A phenylalanine on one of the target's helices lies at the heart of this site, between a cluster of hydrophobic side chains and a more polar stretch leading into a loop. The target is the pentatricopeptide repeat-containing protein At5g66520 from lamiids, possibly a single domain of it, and the binder is a nanobody. All structures and binding effects described here came from computational prediction, not from experiment.

Target sequence: MSHRCIITWNTMISGLAVNGLCDNFIKLFDNMCYEHLIKPNDVIFIAILSACAHGGLVEEGKIIFNRMVNEFGIEPRIEHYGCVVDILGRDGLLDKAIRFVGAMRLEPNAVIWATLLSVCRIYKNGICC

Starting nanobody: QVKLQESGGGLVQPGGSLRLSCASSVPIRNIYSMGWYRQAPGKQRELVAGIRADGSTNYADSVKGRFTISRDDAKNTVFLQMNSLTTEDTAVYYCNARIYDGFELYDYWGQGTQVTVSS

A model of the two together, with the target as the first chain:
């Protein structure tokens, strides 16, 4: 019942974010939270942050991450940290991605290191490198 | 910038109780986590209790069952109820707040309040 409602919201919000409709997905997310009173979970934040990385939405990613941790009190999981590294790396912010991994309160796993290496390869192979 | 003000410390007999308060200059519903640390003379600062924005709590083993952390969002205040105090609880107690700004986690500390359990 409520699981199906949040899954539907996750799908719609993720779809808007992946397609770069940032005004729309933020409004839809707020509608879910404040008009429909559906509490976001850790999974929707993984989906939104991943979509922000795909769309190059660094500032929106910061806003969503801050709301996850400060507003909703959701402790970042390794998957959220991976999304942040991806957001920073796809936008060419390699130094910030490296600093972020170095400051993690969780021990980085193989997935985090693989993501960081992937970001390093993209940056080295990019025209602006 | 977050300012934290502790109060409620003092002198108490063994077996007694104290309630510490930590007032925040910003809404605590916008703070990722708040907590209490303590530092006895000659020892390192250690975690006593923490509380996150979702209300989840954690305690050091040495205080479990005796101390209770709580929050009052309307007063922007976090409390530490300390019961069954022993001389080993004598320390300066510091309030801590952790806040994300962007992707960065920042720590803020109060000035500390002295708790003395006299034998």
């Amino acid at each position: 019942m409520s699981h199906r409602c949040i899954i539907t919201w996750n799908t719609m919000i993720s779809g808007l974010a992946v397609n770069g409709l940032c005004d729309n997905f933020i409004k839809l997310f707020d509608n879910m939270c404040y008009e429909h009173l559906i509490k976001p979970n850790d999974v929707i934040f993984i989906a939104i942050l991943s979509a922000c990385a795909h769309g190059g939405l660094v500032e929106e990613g910061k806003i969503i991450f801050n709301r996850m941790v400060n507003e909703f009190g959701i402790e970042p999981r390794i998957e959220h940290y991976g999304c942040v590294v991806d957001i920073l790396g796809r936008d060419g912010l390699l130094d910030k991605a490296i600093r972020f991994v170095g400051a993690m309160r969780l021990e980085p796993n193989a997935v985090i290191w693989a993501t960081l290496l992937s970001v390093c390869r993209i940056y080295k192979n990019g025209i602006c490198c | 910038q977050v300012k934290l003000q502790e109060s409620g410390g003092g002198l108490v007999q063994p077996g007694g109780s104290l309630r510490l308060s930590c007032a925040s200059s910003v809404p605590i519903r916008n703070i990722y986590s708040m907590g209490w640390y303590r530092q006895a003379p000659g020892k390192q600062r250690e975690l006593v209790a923490g509380i996150r924005a979702d209300g989840s709590t954690n305690y050091a083993d040495s205080v479990k069952g005796r101390f209770t952390i709580s929050r009052d969002d309307a007063k922007n205040t976090v409390f530490l109820q300390m019961n069954s105090l022993t001389t080993e609880d004598t320390a300066v107690y510091y309030c801590n707040a952790r806040i994300y700004d962007g992707f960065e986690l920042y720590d803020y500390w109060g000035q500390g309040t002295q708790v003395t359990v006299s034998s």

Numbering is sequential along each chain, not by an antibody scheme. That phenylalanine, target Phe65, initially met the binder's CDR3 residues Tyr100 and Phe103. In CDR2, Arg52 formed a salt bridge with target Glu75. Each design altered the reference, meaning the best binder so far, and all substitutions were in the nanobody.

## Design 1: positions 54 and 107

Changing aspartate 54 to asparagine and aspartate 107 to serine was predicted to be advantageous. In CDR2, Asp54 had only rested against target Gly73, whereas Asn54, whose amide can donate hydrogen bonds, also bonded to its backbone. Position 107 made no lasting contact, and binder Glu104 gained a salt bridge with target Arg99. This became the reference.

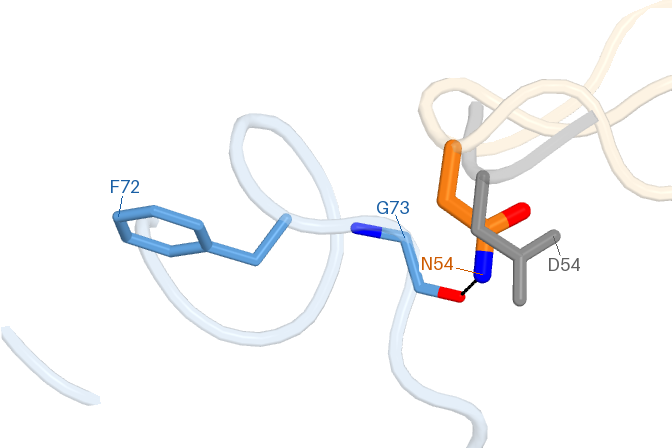
Aspartate 54 to asparagine beside target Phe72 and Gly73, with the old side chain gray, the new one orange and target residues blue. Throughout, dashed lines are the polar contacts of just the one model drawn; a bond that most other predictions lack is treated as absent in the text.

## Design 2: positions 30 and 53

With asparagine 30 to serine and alanine 53 to proline, the binder was predicted to bind more weakly. Ser30 in CDR1 gained a backbone hydrogen bond to target Asn70, and binder Tyr32 gained bonds to target Asn70 and Glu75. Pro53, like alanine, only grazed the target. These contacts did not explain the loss, and the reference stayed.

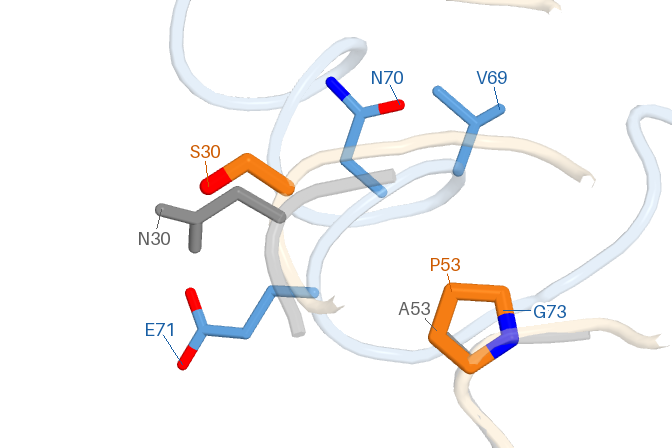
Alanine 53 to proline and asparagine 30 to serine, near target Asn70, Glu71 and Gly73.

## Design 3: positions 29, 103 and 104

Arginine 29 to asparagine, phenylalanine 103 to glutamine and glutamate 104 to tryptophan were together predicted to be severely damaging. No reliable complex emerged. Phe103 had nestled among target Gly61, Lys62, Phe65, Val84, Ile87, Leu88 and Phe100, a largely nonpolar pocket probably ill suited to glutamine. The Glu104 salt bridge was also forfeited, while Arg29 had been peripheral.

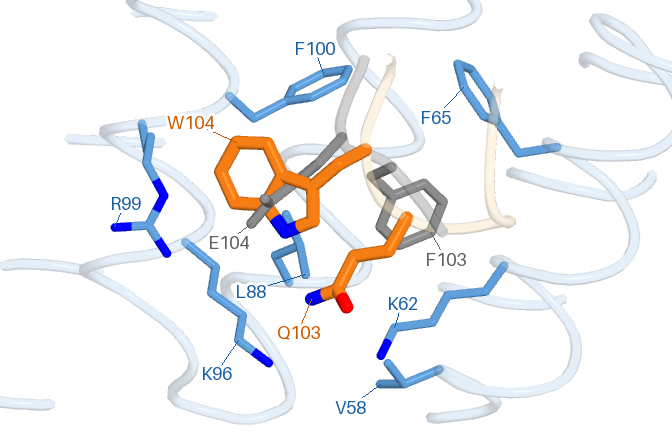
Phenylalanine 103 to glutamine and glutamate 104 to tryptophan, overlaid on the earlier pose near target Phe65, Leu88 and Arg99.

## Design 4: positions 54 and 100

The predicted effect of asparagine 54 to arginine with tyrosine 100 to serine was strongly negative. The binder could not be placed with confidence. Serine lacks the ring that had covered target Phe65 and Val69, and arginine may be too long to reproduce the bond from Asn54 to target Gly73.

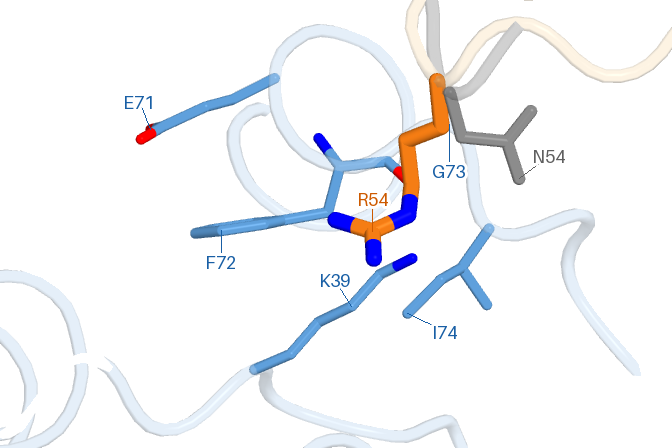
Asparagine 54 to arginine, overlaid on the earlier pose near target Glu71, Phe72 and Gly73.

## Design 5: position 30

Asparagine 30 to glycine, on its own, was predicted to stabilize the complex. Both residues merely brushed target Asn70, so no new contact accounted for the gain. Glycine may have let CDR1 adopt a more comfortable backbone conformation. This design became the reference.

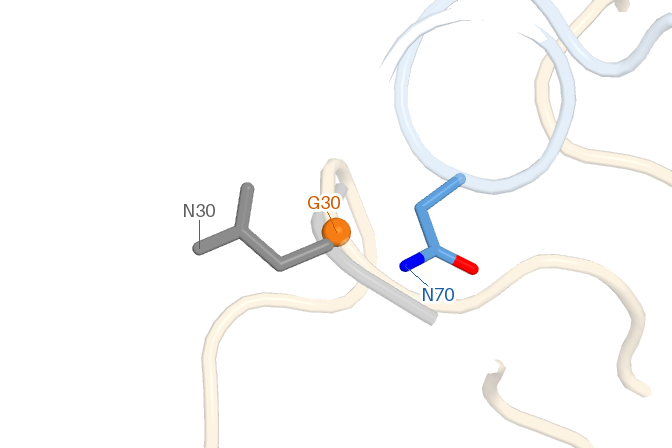
Asparagine 30 to glycine beside target Asn70.

## Design 6: positions 99, 100 and 105

Isoleucine 99 to phenylalanine, tyrosine 100 to valine and leucine 105 to glycine were expected to hurt greatly. No dependable binding pose was found. Ile99 and Leu105 had made only marginal contact, so suspicion fell on Val100, hydrophobic but perhaps too short to span target Phe65 and Val69. Reshaping of CDR3 was also possible.

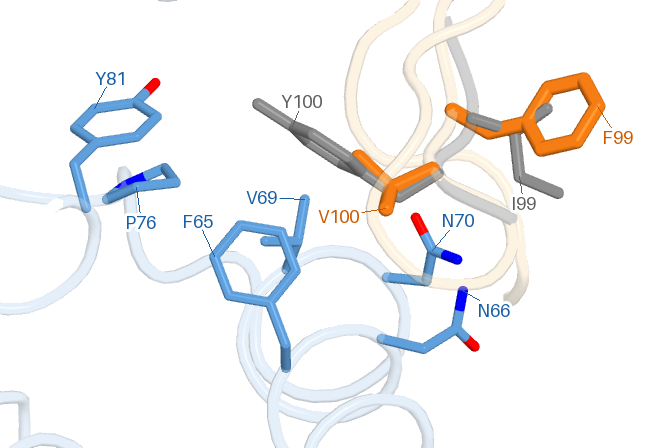
Tyrosine 100 to valine and isoleucine 99 to phenylalanine, near target Phe65, Val69 and Asn70.

## Design 7: positions 32 and 99

A binder carrying tyrosine 32 to tryptophan and isoleucine 99 to asparagine was predicted to bind much more weakly. Trp32 in CDR1 kept tyrosine's packing against target Val69 and Glu75 and reached Gly73, while Asn99 hydrogen-bonded to target Asn70. However, binder Arg52 lost a hydrogen bond it had been making to the target's Gly73 backbone. The larger ring may have crowded this loop.

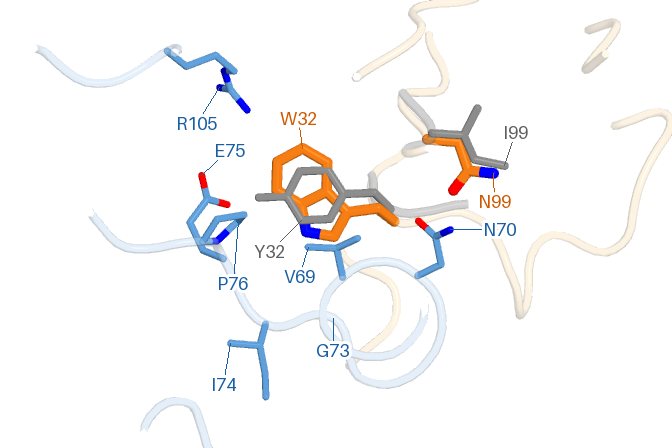
Tyrosine 32 to tryptophan and isoleucine 99 to asparagine, near target Val69, Asn70, Gly73 and Glu75.

## Design 8: positions 32, 52 and 102

Tyrosine 32 to phenylalanine, arginine 52 to lysine and glycine 102 to lysine were predicted to destabilize the complex severely. The resulting pose was too uncertain to interpret. Lysine keeps the charge of Arg52 but lacks the branched guanidinium that had engaged target Gly73 and Glu75. Gly102 had bonded through its backbone to target Asn66, where a side chain may not fit.

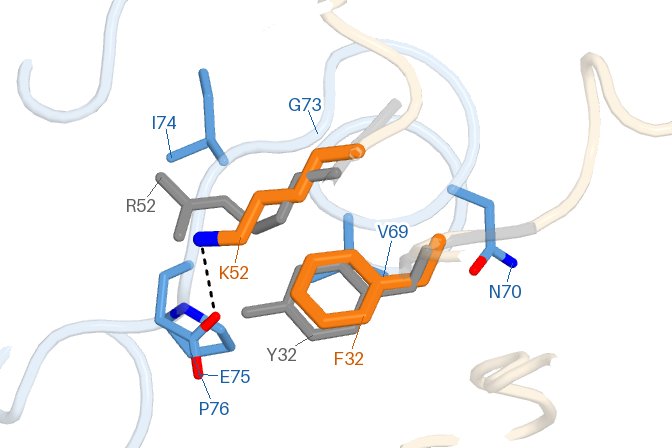
Tyrosine 32 to phenylalanine and arginine 52 to lysine, near target Val69, Gly73 and Glu75.

## Design 9: positions 30, 32 and 54

For glycine 30 to serine, tyrosine 32 to phenylalanine and asparagine 54 to serine, the predicted effect was strongly negative. Position 30 remained peripheral, and Phe32 packed as tyrosine had. The shorter Ser54 scarcely reached target Gly73, and the hydrogen bonds from both binder positions 52 and 54 to that backbone disappeared, plausibly loosening CDR2.

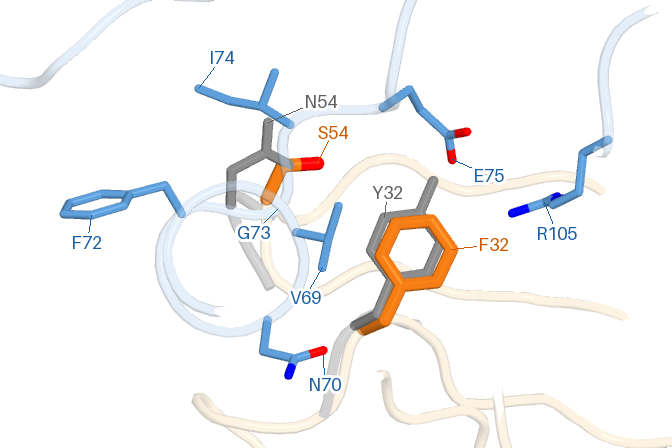
Tyrosine 32 to phenylalanine and asparagine 54 to serine, near target Val69, Gly73 and Glu75.

## Design 10: positions 98, 100 and 105

Combining arginine 98 to glycine, tyrosine 100 to alanine and leucine 105 to phenylalanine was predicted to be highly damaging. No credible pose remained. Removing Arg98 should have relieved repulsion from target Arg105, but alanine could hardly replace the ring of Tyr100. Serine, valine and alanine at this position had now each accompanied a large predicted loss, though never alone.

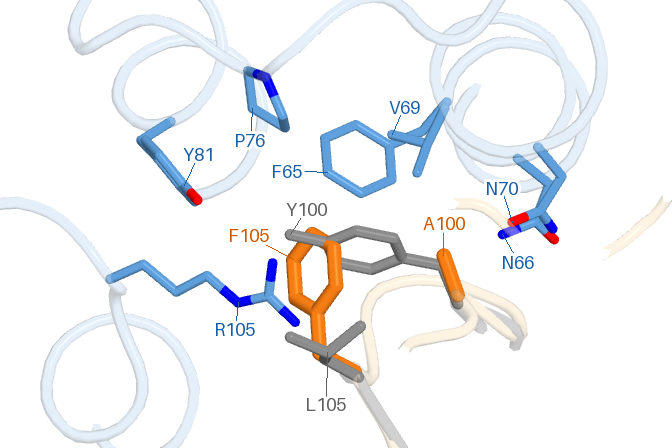
Tyrosine 100 to alanine and leucine 105 to phenylalanine, near target Phe65, Val69 and Arg105.

## Design 11: positions 28, 53 and 101

Isoleucine 28 to valine, alanine 53 to serine and aspartate 101 to tyrosine were expected to help. Where Ala53 had only skimmed the surface, Ser53 hydrogen-bonded to the backbone of target Val69, Asn70 and Gly73. A small hydroxyl suits such a helix end, and may have offset the lost contacts of binder Tyr32 with target Glu75 and Arg52 with target Gly73. Positions 28 and 101 had little or no contact. All three substitutions entered the reference.

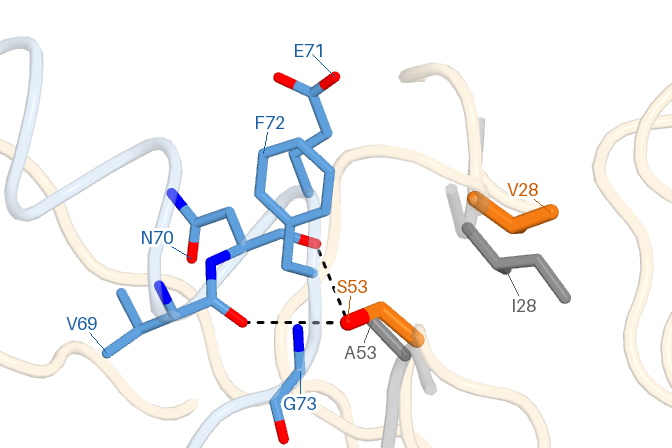
Alanine 53 to serine and isoleucine 28 to valine, with target Val69, Asn70 and Gly73.

## Design 12: positions 32, 53 and 54

Tyrosine 32 to leucine, serine 53 to threonine and asparagine 54 to leucine gave a design predicted to bind far more weakly. Its placement was unreliable. Leu54 had no side-chain donor for target Gly73, threonine's methyl group may have obstructed the bonds Ser53 had made, and Leu32 replaced the ring lying on target Val69.

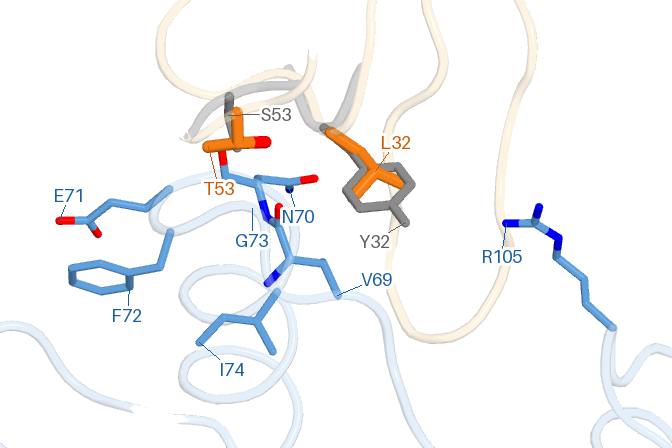
Serine 53 to threonine and tyrosine 32 to leucine, overlaid on the earlier pose near target Val69, Asn70 and Gly73.

## Design 13: positions 29, 32 and 98

After arginine 29 to serine, tyrosine 32 to arginine and arginine 98 to glutamate, the binder was predicted to bind more tightly. Glu98 turned the repulsion from target Arg105 into a salt bridge. Arg32 exchanged packing on target Val69 for a salt bridge with Glu75, although it also approached target Arg105. Binder Arg52 gained packing on target Glu75, and position 29 remained marginal. Better charge matching was the likely benefit, and this became the reference.

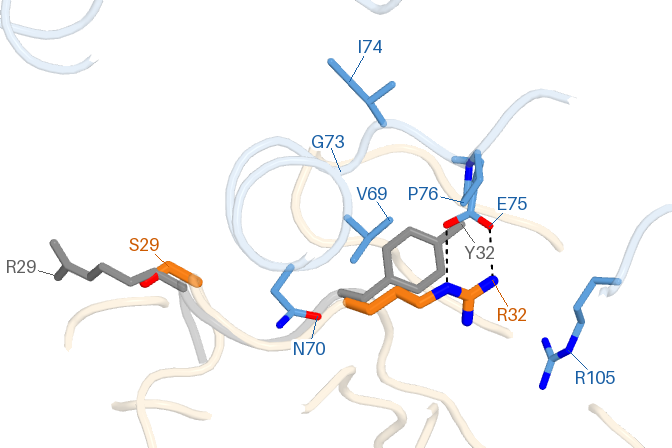
Tyrosine 32 to arginine and arginine 29 to serine, with target Val69, Glu75 and Arg105.

## Design 14: positions 30 and 103

Glycine 30 to tyrosine with phenylalanine 103 to tyrosine was expected to hurt. Tyr30 gained packing against target Glu71. Tyr103 stayed in the pocket and hydrogen-bonded to the backbone of target Val58 and Lys62, but lost contact with Ile87. Burying a hydroxyl, or giving up Gly30, may have cost more than these contacts returned.

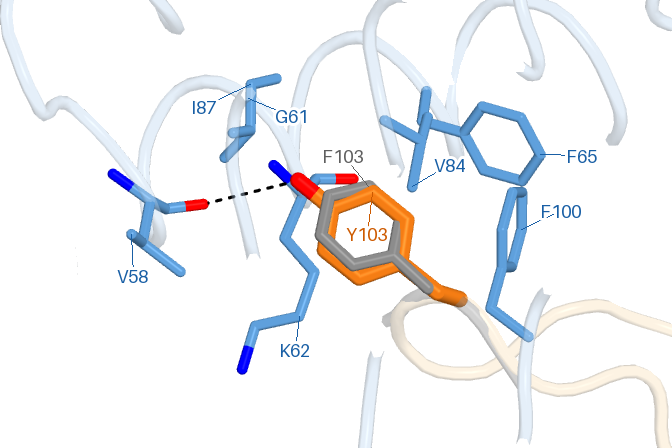
Phenylalanine 103 to tyrosine among target Val58, Lys62, Phe65 and Ile87.

## Design 15: positions 30, 101 and 105

Glycine 30 to asparagine, tyrosine 101 to aspartate and leucine 105 to alanine were predicted to destabilize the complex. All three positions touched the target only lightly before and after, offering no clear explanation. The result did agree with the preference for glycine in design 5.

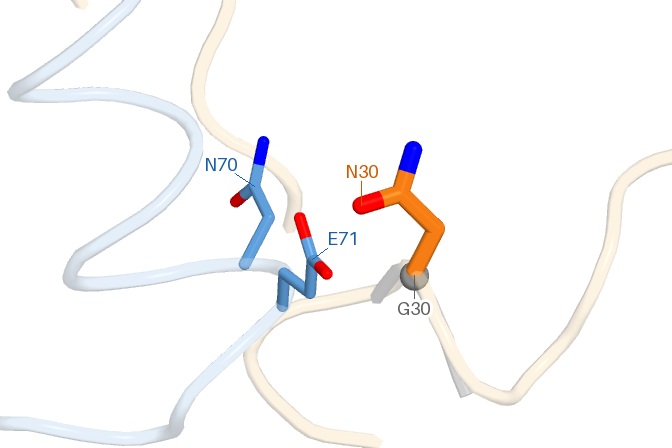
Glycine 30 to asparagine beside target Asn70 and Glu71.

## Design 16: position 103

Phenylalanine 103 to asparagine was predicted to be severely damaging. No trustworthy pose survived this single substitution. As with glutamine earlier, a polar amide presumably could not replace the aromatic ring among target Phe65, Val84, Leu88 and Phe100.

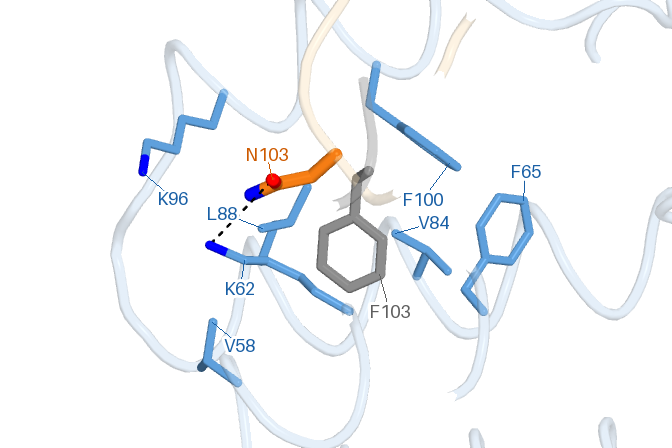
Phenylalanine 103 to asparagine near target Phe65, Val84, Leu88 and Phe100.

## What the target asks of a binder

Design 13, carrying the substitutions of designs 1, 5 and 11 as well as its own, was the best overall. It was predicted to bind far more tightly than the starting nanobody, with a modelled interface of moderate confidence.

Final nanobody: QVKLQESGGGLVQPGGSLRLSCASSVPVSGIRSMGWYRQAPGKQRELVAGIRSNGSTNYADSVKGRFTISRDDAKNTVFLQMNSLTTEDTAVYYCNAEIYYGFELYSYWGQGTQVTVSS

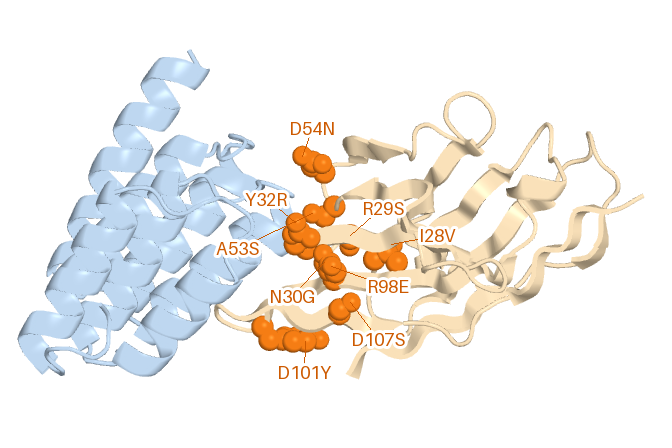
The final complex, with the target pale blue, the binder pale orange and side chains that differ from the start as orange spheres.

The predictions favored an aromatic core in CDR3: Phe103 in the hydrophobic pocket and Tyr100 across target Phe65 and Val69, with Gly102 bonding through its backbone to target Asn66. Around it, they favored compact hydrogen-bond donors, Ser53 and Asn54, facing the target backbone near Gly73. They also favored complementary charges, with Arg32 and Arg52 against target Glu75 and Glu98 against target Arg105, and glycine at the peripheral position 30. Only the preferences at positions 30 and 103 were isolated by single substitutions.

The predictions argued against polar amides at position 103, small residues at 100, bulky replacements at 53 and 54, and added contacts that come at the expense of the fit at the target's pocket or its Gly73 loop.